# Nanobody mutations against a DUF4288 domain-containing protein

The target is a DUF4288 domain-containing protein from Pseudomonadota.

Target sequence: MALVYVTDIEYQADIKVFAVNERYQADLCFFEVDRDYKANTEAKWFFEDKDYKATVKIYWVEHEYQADLKVFRVTQEHLAGWQKSHRLITRLGKYTY

Starting nanobody, numbered sequentially rather than by an antibody scheme: QVQLVESGGGLVQAGGSLRLSCAASGASSSRYTMTWFRQAPGKEREFVAAVRWSRGRTTYLPSVKGRFTISRDNAKNTVYLQMSSLKPEDTAVYYCGGVPLLTRYSEEFISYWGQGTQVTVSS

All structures and mutation effects described here come from computation, and none is an experimental measurement.

## Design 1: T103→W and F109→E

These CDR3 mutations rank better than the starting nanobody, and the design becomes the reference, the best so far, on which further mutations are made. W103 lies against target E62 as threonine did, but offers a broader surface. F109 only grazes target V20, N21 and R73, whereas E109 forms a backbone hydrogen bond to R73 and places a negative charge near it. Either mutation could account for the gain, which comes despite lost contacts at binder R31, S54 and E108.

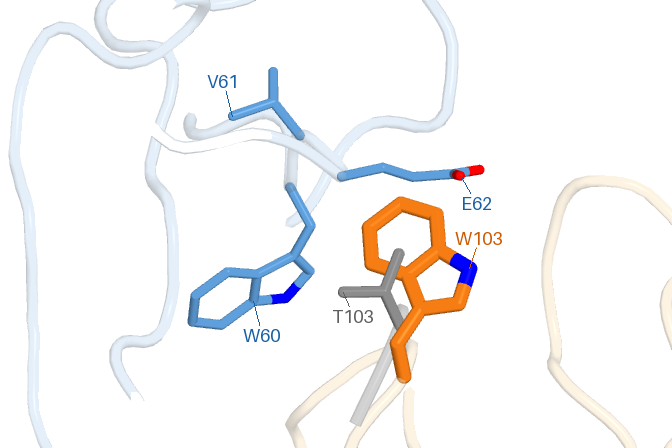
T103→W beside target W60, V61 and E62, with the old side chain gray, the new one orange and target residues blue. In every panel, a dashed line is a polar contact in that particular model; a bond that most other predictions lack is treated as absent in the text.

## Design 2: R31→K and L101→I

Combining R31→K in CDR1 with L101→I in CDR3 is predicted to be severely damaging, and both are dropped. In the reference, R31 hydrogen-bonds to target Y5 and the V6 backbone, while L101 rests against target A19 and W60. The variant yields no reliable binding pose, so contacts cannot explain why such conservative mutations fare so poorly.

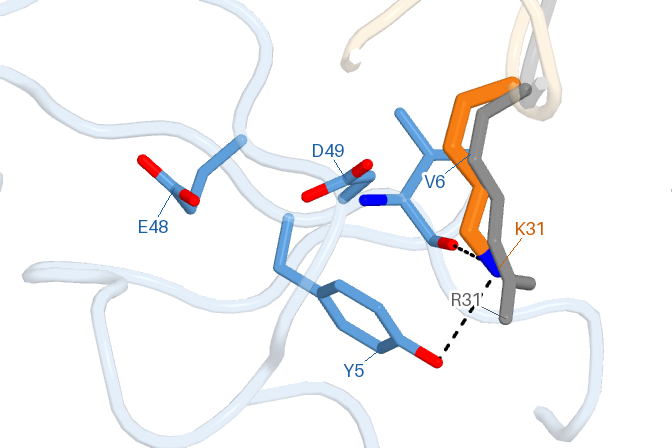
R31→K with target Y5, V6, E48 and D49.

## Design 3: R55→Y and R104→K

With R55→Y in CDR2 and R104→K in CDR3, the design ranks far worse and the reference stands. R55 donates hydrogen bonds to target Y59 and the W60 backbone, and R104 to target N21 and the A19 backbone. Removing both guanidinium groups may disrupt this network, but the variant's placement is too uncertain to show which mutation matters.

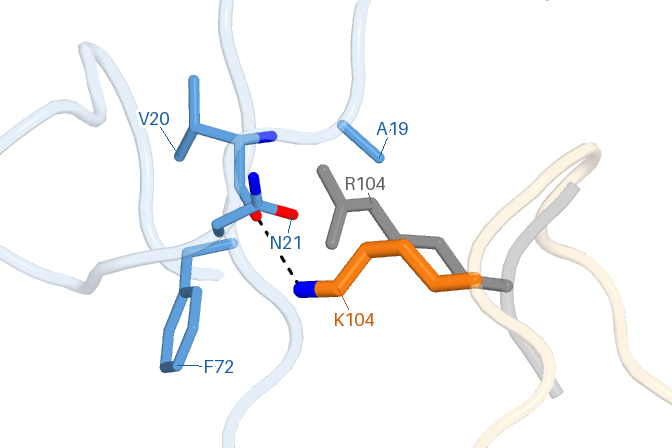
R104→K with target A19, V20, N21 and F72.

## Design 4: S28→G and P100→S

Predicted affinity rises with these mutations, and both enter the reference. In CDR1, G28 trades serine's contacts with target F47 for a backbone hydrogen bond to target D49. In CDR3, S100 keeps proline's contacts with target F47 and W60, and its hydroxyl adds a hydrogen bond to target E32. Binder Y32 also settles against target E32 and F47, although binder R57 loses its salt bridge to E62. The new bonds to acidic residues plausibly help, but their contributions are not separated.

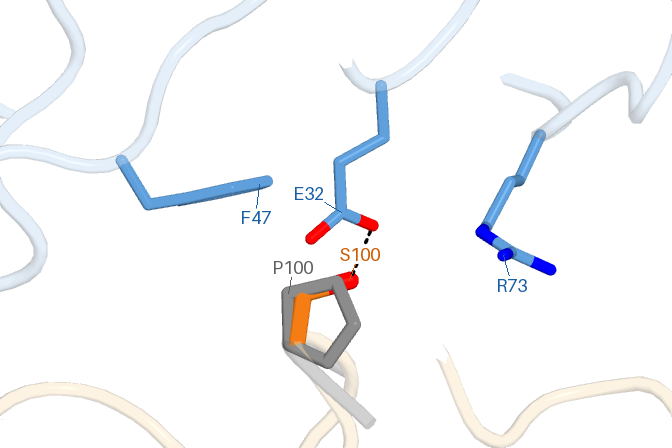
P100→S with target E32, F47 and R73.

## Design 5: A27→V and L102→P

The pair is predicted to be tolerated but brings no gain, so it is not kept. V27 in CDR1 reaches target F46, which alanine only brushes, and P102 preserves leucine's contact with target W60. Binder L101 gains contact with target F30 and R73, while Y32, W103 and E108 lose contacts. These shifts may cancel.

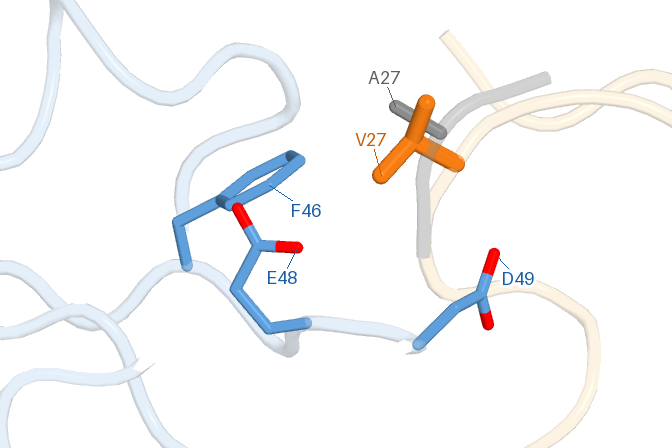
A27→V with target F46, E48 and D49.

## Design 6: L101→I and L102→P

Together, these adjacent CDR3 mutations are predicted to be advantageous, and the design becomes the reference. L101 contacts only target W60, whereas I101 nestles among A19, F30, W60 and R73, a largely nonpolar patch suited to a branched aliphatic chain. P102 stays against W60, and binder R57 regains its salt bridge to target E62. Since I101 fares poorly in design 2 and P102 brings no gain in design 5, the two may cooperate, with proline restraining the loop so that isoleucine fits.

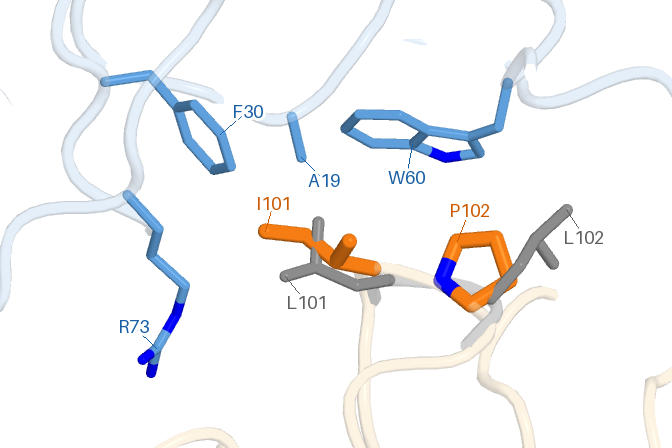
L101→I and L102→P with target A19, F30, W60 and R73.

## Design 7: R31→K and S54→N

Predicted affinity falls with this pair, leaving the reference unchanged. K31 reproduces arginine's hydrogen bonds to target Y5 and the V6 backbone. In CDR2, N54 touches and hydrogen-bonds to target D8 just as serine does. The only contact lost is between binder Y32 and target F47, so the mutated residues' own contacts do not explain the decline.

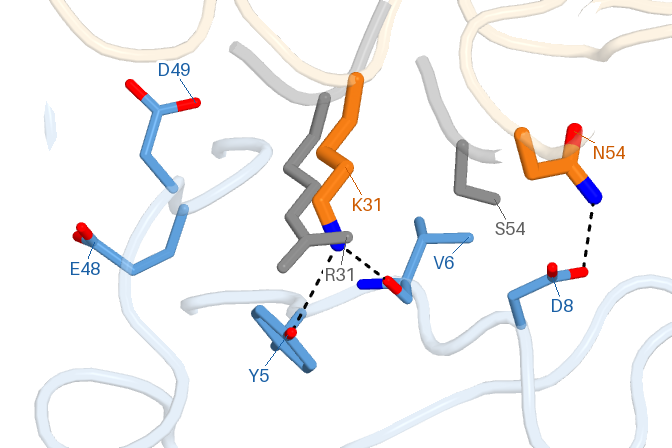
R31→K and S54→N with target Y5, V6, D8, E48 and D49.

## Design 8: R31→K and I110→V

This design ranks level with the reference and is not adopted. K31 again keeps the bonds to target Y5 and V6, and V110 in CDR3 only skims target R73, like isoleucine. Lysine therefore appears to be an adequate donor at position 31 in this background, which points to S54→N as the likelier liability in design 7.

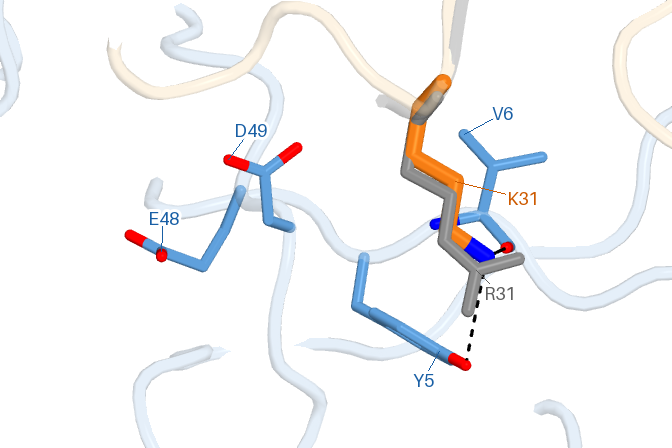
R31→K with target Y5, V6, E48 and D49.

## Design 9: A27→S and P102→L

Predicted affinity falls sharply, and neither mutation is retained. S27 gains contact with target F46, but the backbone hydrogen bonds from binder G28, S29 and S30 to target D49 disappear. L102 fails to hold proline's contact with target W60. New contacts at binder S100, R104 and E109 do not compensate. Either a displaced CDR1 or the loss of proline beside I101 could be responsible.

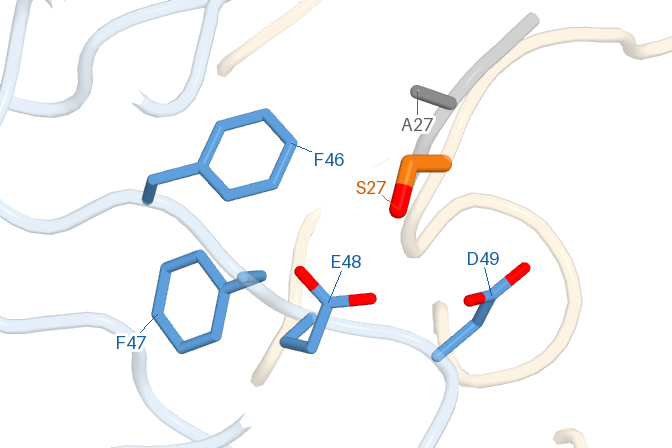
A27→S with target F46, F47, E48 and D49.

## Design 10: S100→F and R104→I

These hydrophobic CDR3 mutations rank far worse and are discarded. F100 lies against target E32 and F47 and makes a backbone bond to W60, but cannot replace serine's hydrogen bond to E32. Binder Y32 loses its contacts with both E32 and F47, suggesting that the ring crowds it out. I104 gives up arginine's hydrogen bonds to target A19, V20 and N21 and remains only marginally in contact.

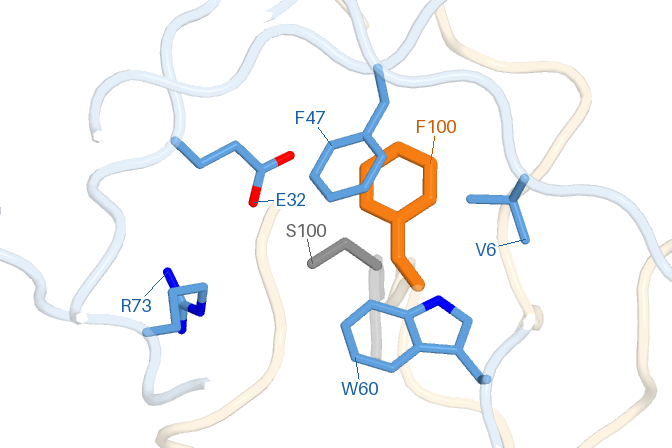
S100→F with target V6, E32, F47, W60 and R73.

## Design 11: S100→V and R104→K

Predicted affinity is essentially unchanged, and the reference stays. V100 loses the hydrogen bond to target E32 but fits against F30, E32 and F47 and makes a backbone bond to W60. K104 keeps contact with target A19 and a bond to the V20 backbone, while binder Y32 loses contact with target F47. Compact size may thus matter more than a hydroxyl at position 100. Tolerance of K104 also casts suspicion on R55→Y in design 3, although the background differs.

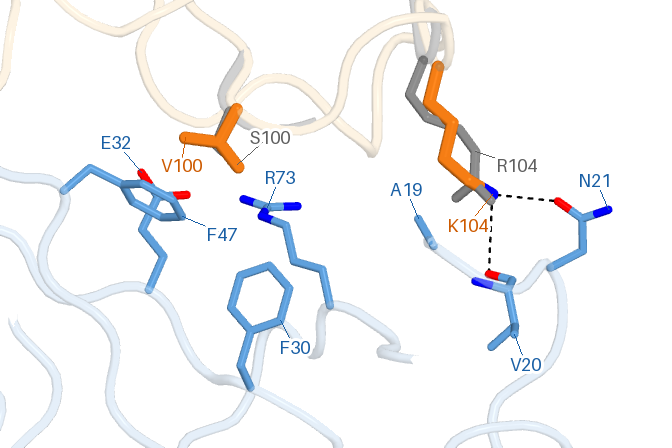
S100→V and R104→K with target A19, V20, N21, F30, E32, F47 and R73.

## Design 12: A27→I and S111→I

Introducing both isoleucines is predicted to be strongly damaging, so neither is kept. In CDR3, S111 hydrogen-bonds to target E32 and R73, whereas I111 merely leans on R73. A hydroxyl can both donate and accept, which suits this oppositely charged pair. I27 finds no lasting contact, binder G28 and S29 lose their bonds to target D49, and framework Q1 leaves target D34. The penalty could arise in either loop.

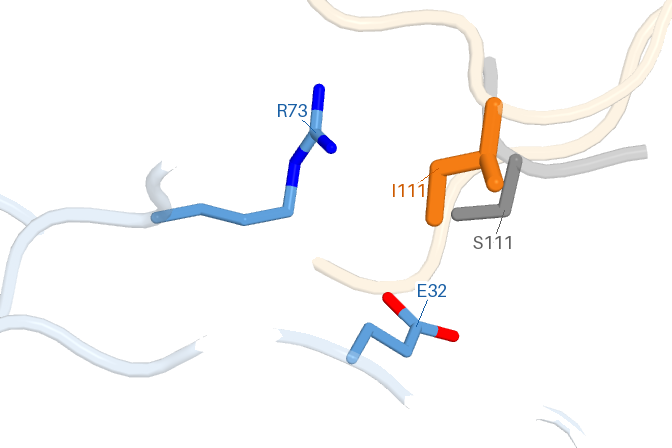
S111→I with target E32 and R73.

## Design 13: R31→D and S111→Q

The variant ranks far worse than the reference, which is retained. No dependable complex is predicted, so only the original contacts can inform an explanation. Aspartate cannot donate hydrogen bonds as R31 does to target Y5 and V6, and it may be repelled by nearby target E48 and D49. Glutamine is polar but may be too long to bridge target E32 and R73 as S111 does.

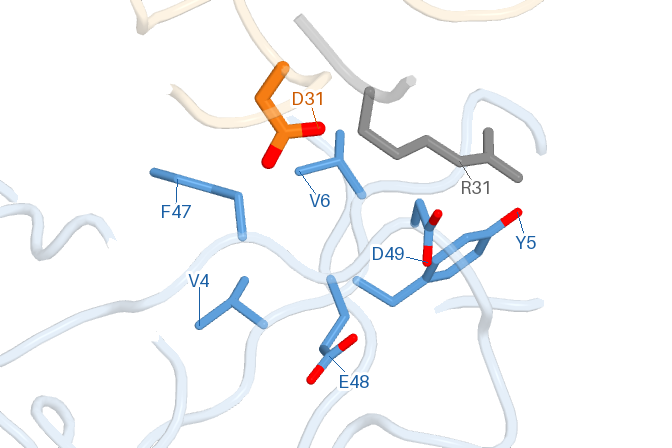
R31→D with target V4, Y5, V6, F47, E48 and D49.

## Design 14: S100→Q and R104→F

This CDR3 pair lowers predicted affinity and is not carried forward. Q100 still touches target F47 but lacks the bond to E32. F104 lies against target A19 and N21 without arginine's hydrogen bonds. Binder S54 and S111 also lose their bonds to target D8 and R73, respectively. As in design 10, a larger residue at 100 may be unfavorable, but both designs also make 104 hydrophobic.

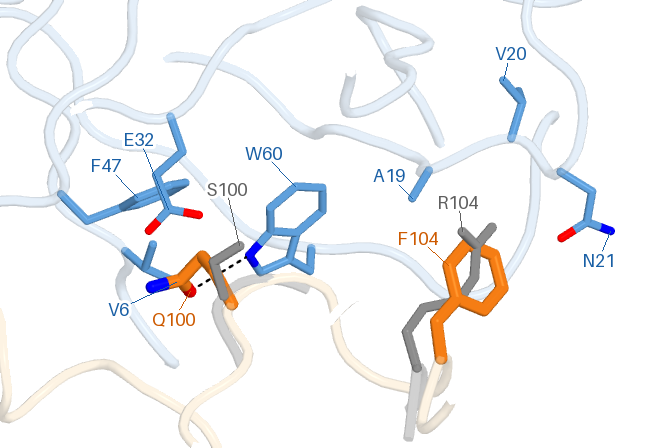
S100→Q and R104→F with target V6, A19, V20, N21, E32, F47 and W60.

## Design 15: Y32→L and S54→N

The design ranks worse, and both mutations are dropped. Binder Y32 hydrogen-bonds to target E32 and rests against E32 and F47, whereas leucine, shorter and lacking a hydroxyl, maintains none of these contacts. N54 touches target D8 but no longer bonds to it. Binder S30 gains contact with target D49, and Y112 leaves target D34. Because S54→N is already suspect from design 7, the cost of removing tyrosine remains uncertain.

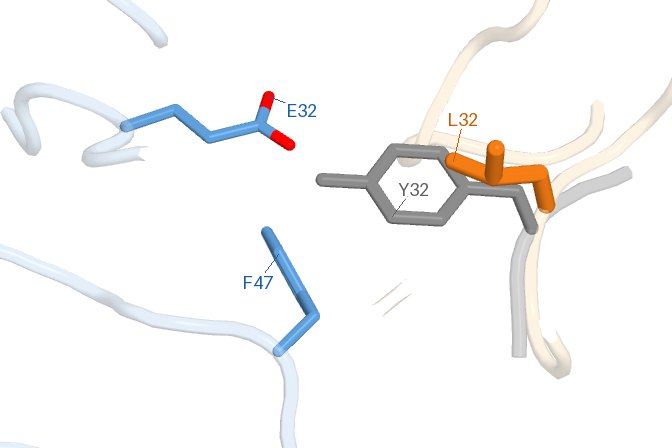
Binder Y32→L with target E32 and F47.

## Design 16: R55→K and R104→N

Replacing both arginines is predicted to be tolerated, though without a gain that would change the reference. K55 loses the salt bridge that R55 now makes to target D8, and N104 loses the contacts with target A19, V20 and N21. Neither forms a stable substitute. These polar contacts seem dispensable, perhaps because water competes for them. The declines in designs 10 and 14 therefore probably reflect position 100 or a hydrophobic residue at 104, rather than lost arginine bonds.

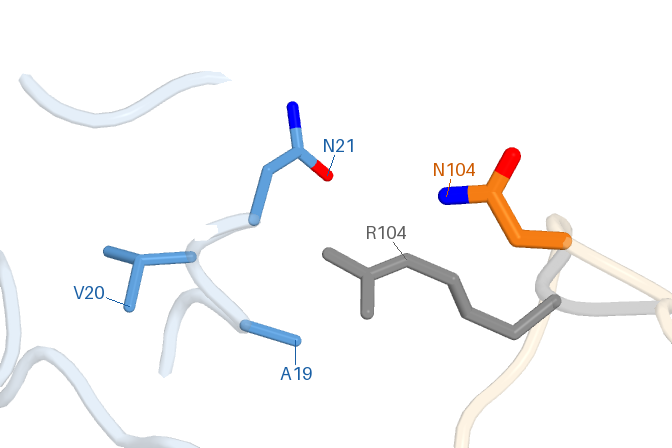
R104→N with target A19, V20 and N21.

## Design 17: G28→S and W103→G

The ranking holds about steady, and the reference is kept. S28 preserves the backbone bond to target D49 and adds contacts with target F46 and the F47 backbone. G103 forfeits tryptophan's contacts with target W60, V61 and E62, while binder Q1 and S30 lose a contact with D34 and a backbone bond to D49, respectively. Either the tryptophan contributes little or serine offsets its removal.

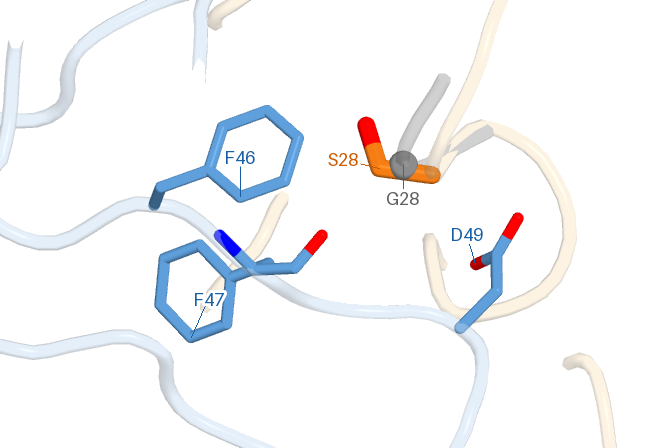
G28→S with target F46, F47 and D49.

## Design 18: P102→L and E109→F

Restoring these starting residues causes a large fall in predicted affinity, so both reversions are rejected. L102 still contacts target W60, and F109 is as peripheral to target R73 as glutamate is. Binder S54 sits less closely against target D8, and S111 loses its bond to R73. These modest changes hardly explain the decline. However, designs 2, 9 and 18 all combine I101 with L102 and all rank far worse, supporting a conformational role for proline.

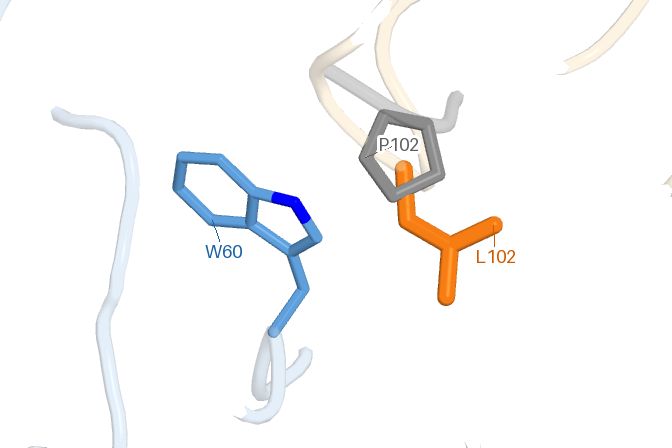
P102→L with target W60.

## Design 19: G28→D and P102→H

These mutations are predicted to be highly damaging and are not adopted. The variant has no trustworthy pose from which to read contacts. D28 would put a negative charge beside target D49, to which the G28 backbone bonds. H102 would replace the rigid proline against target W60 and might loosen the loop around I101. Either effect could suffice.

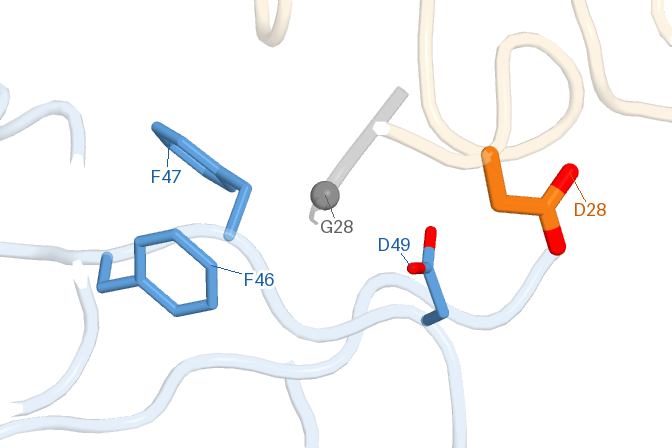
G28→D laid onto the reference pose, with target F46, F47 and D49.

## Final design and target preferences

Design 6 is the best overall. It carries S28→G, P100→S, L101→I, L102→P, T103→W and F109→E, ranks far better than the starting nanobody and has a confidently predicted interface.

Final sequence: QVQLVESGGGLVQAGGSLRLSCAASGAGSSRYTMTWFRQAPGKEREFVAAVRWSRGRTTYLPSVKGRFTISRDNAKNTVYLQMSSLKPEDTAVYYCGGVSIPWRYSEEEISYWGQGTQVTVSS

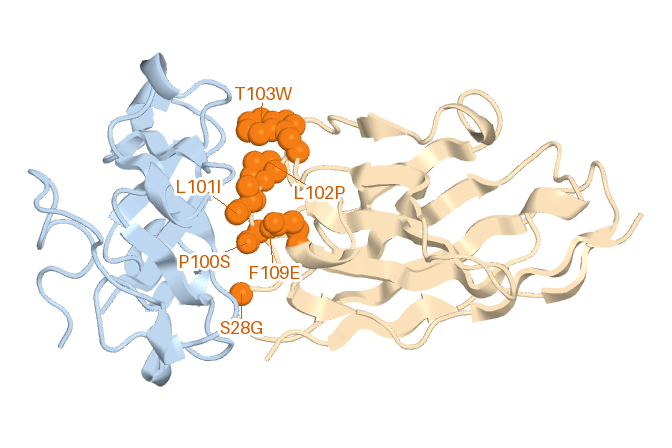
The final complex, with the target pale blue, the binder pale orange and side chains that differ from the start shown as orange spheres.

The predictions favor a compact hydrophobic CDR3 segment on the target's strand surface, with I101 among target A19, F30, W60 and R73, and P102 against W60. Beside target E32 and F47, they favor serine or valine at binder position 100, with Y32 alongside and S111 bridging target E32 and R73.

At the acidic loops, the favored designs supply hydrogen-bond donors and positive charge. The backbone of binder residues 28–30 meets target D49, S54 and R52 meet D8, and R57 pairs with E62. Arginine or lysine at binder position 31 serves target Y5 and V6. Binder positions 55, 103, 104 and 110 accept some substitutions, although E109 is prudent to keep.

The predictions argue against acidic residues at binder positions 28 and 31, large residues at 100 and 111, asparagine at 54, tyrosine at 55, and replacing P102 while I101 is present. Because every mutation is assessed in a pair, these individual preferences remain inferences.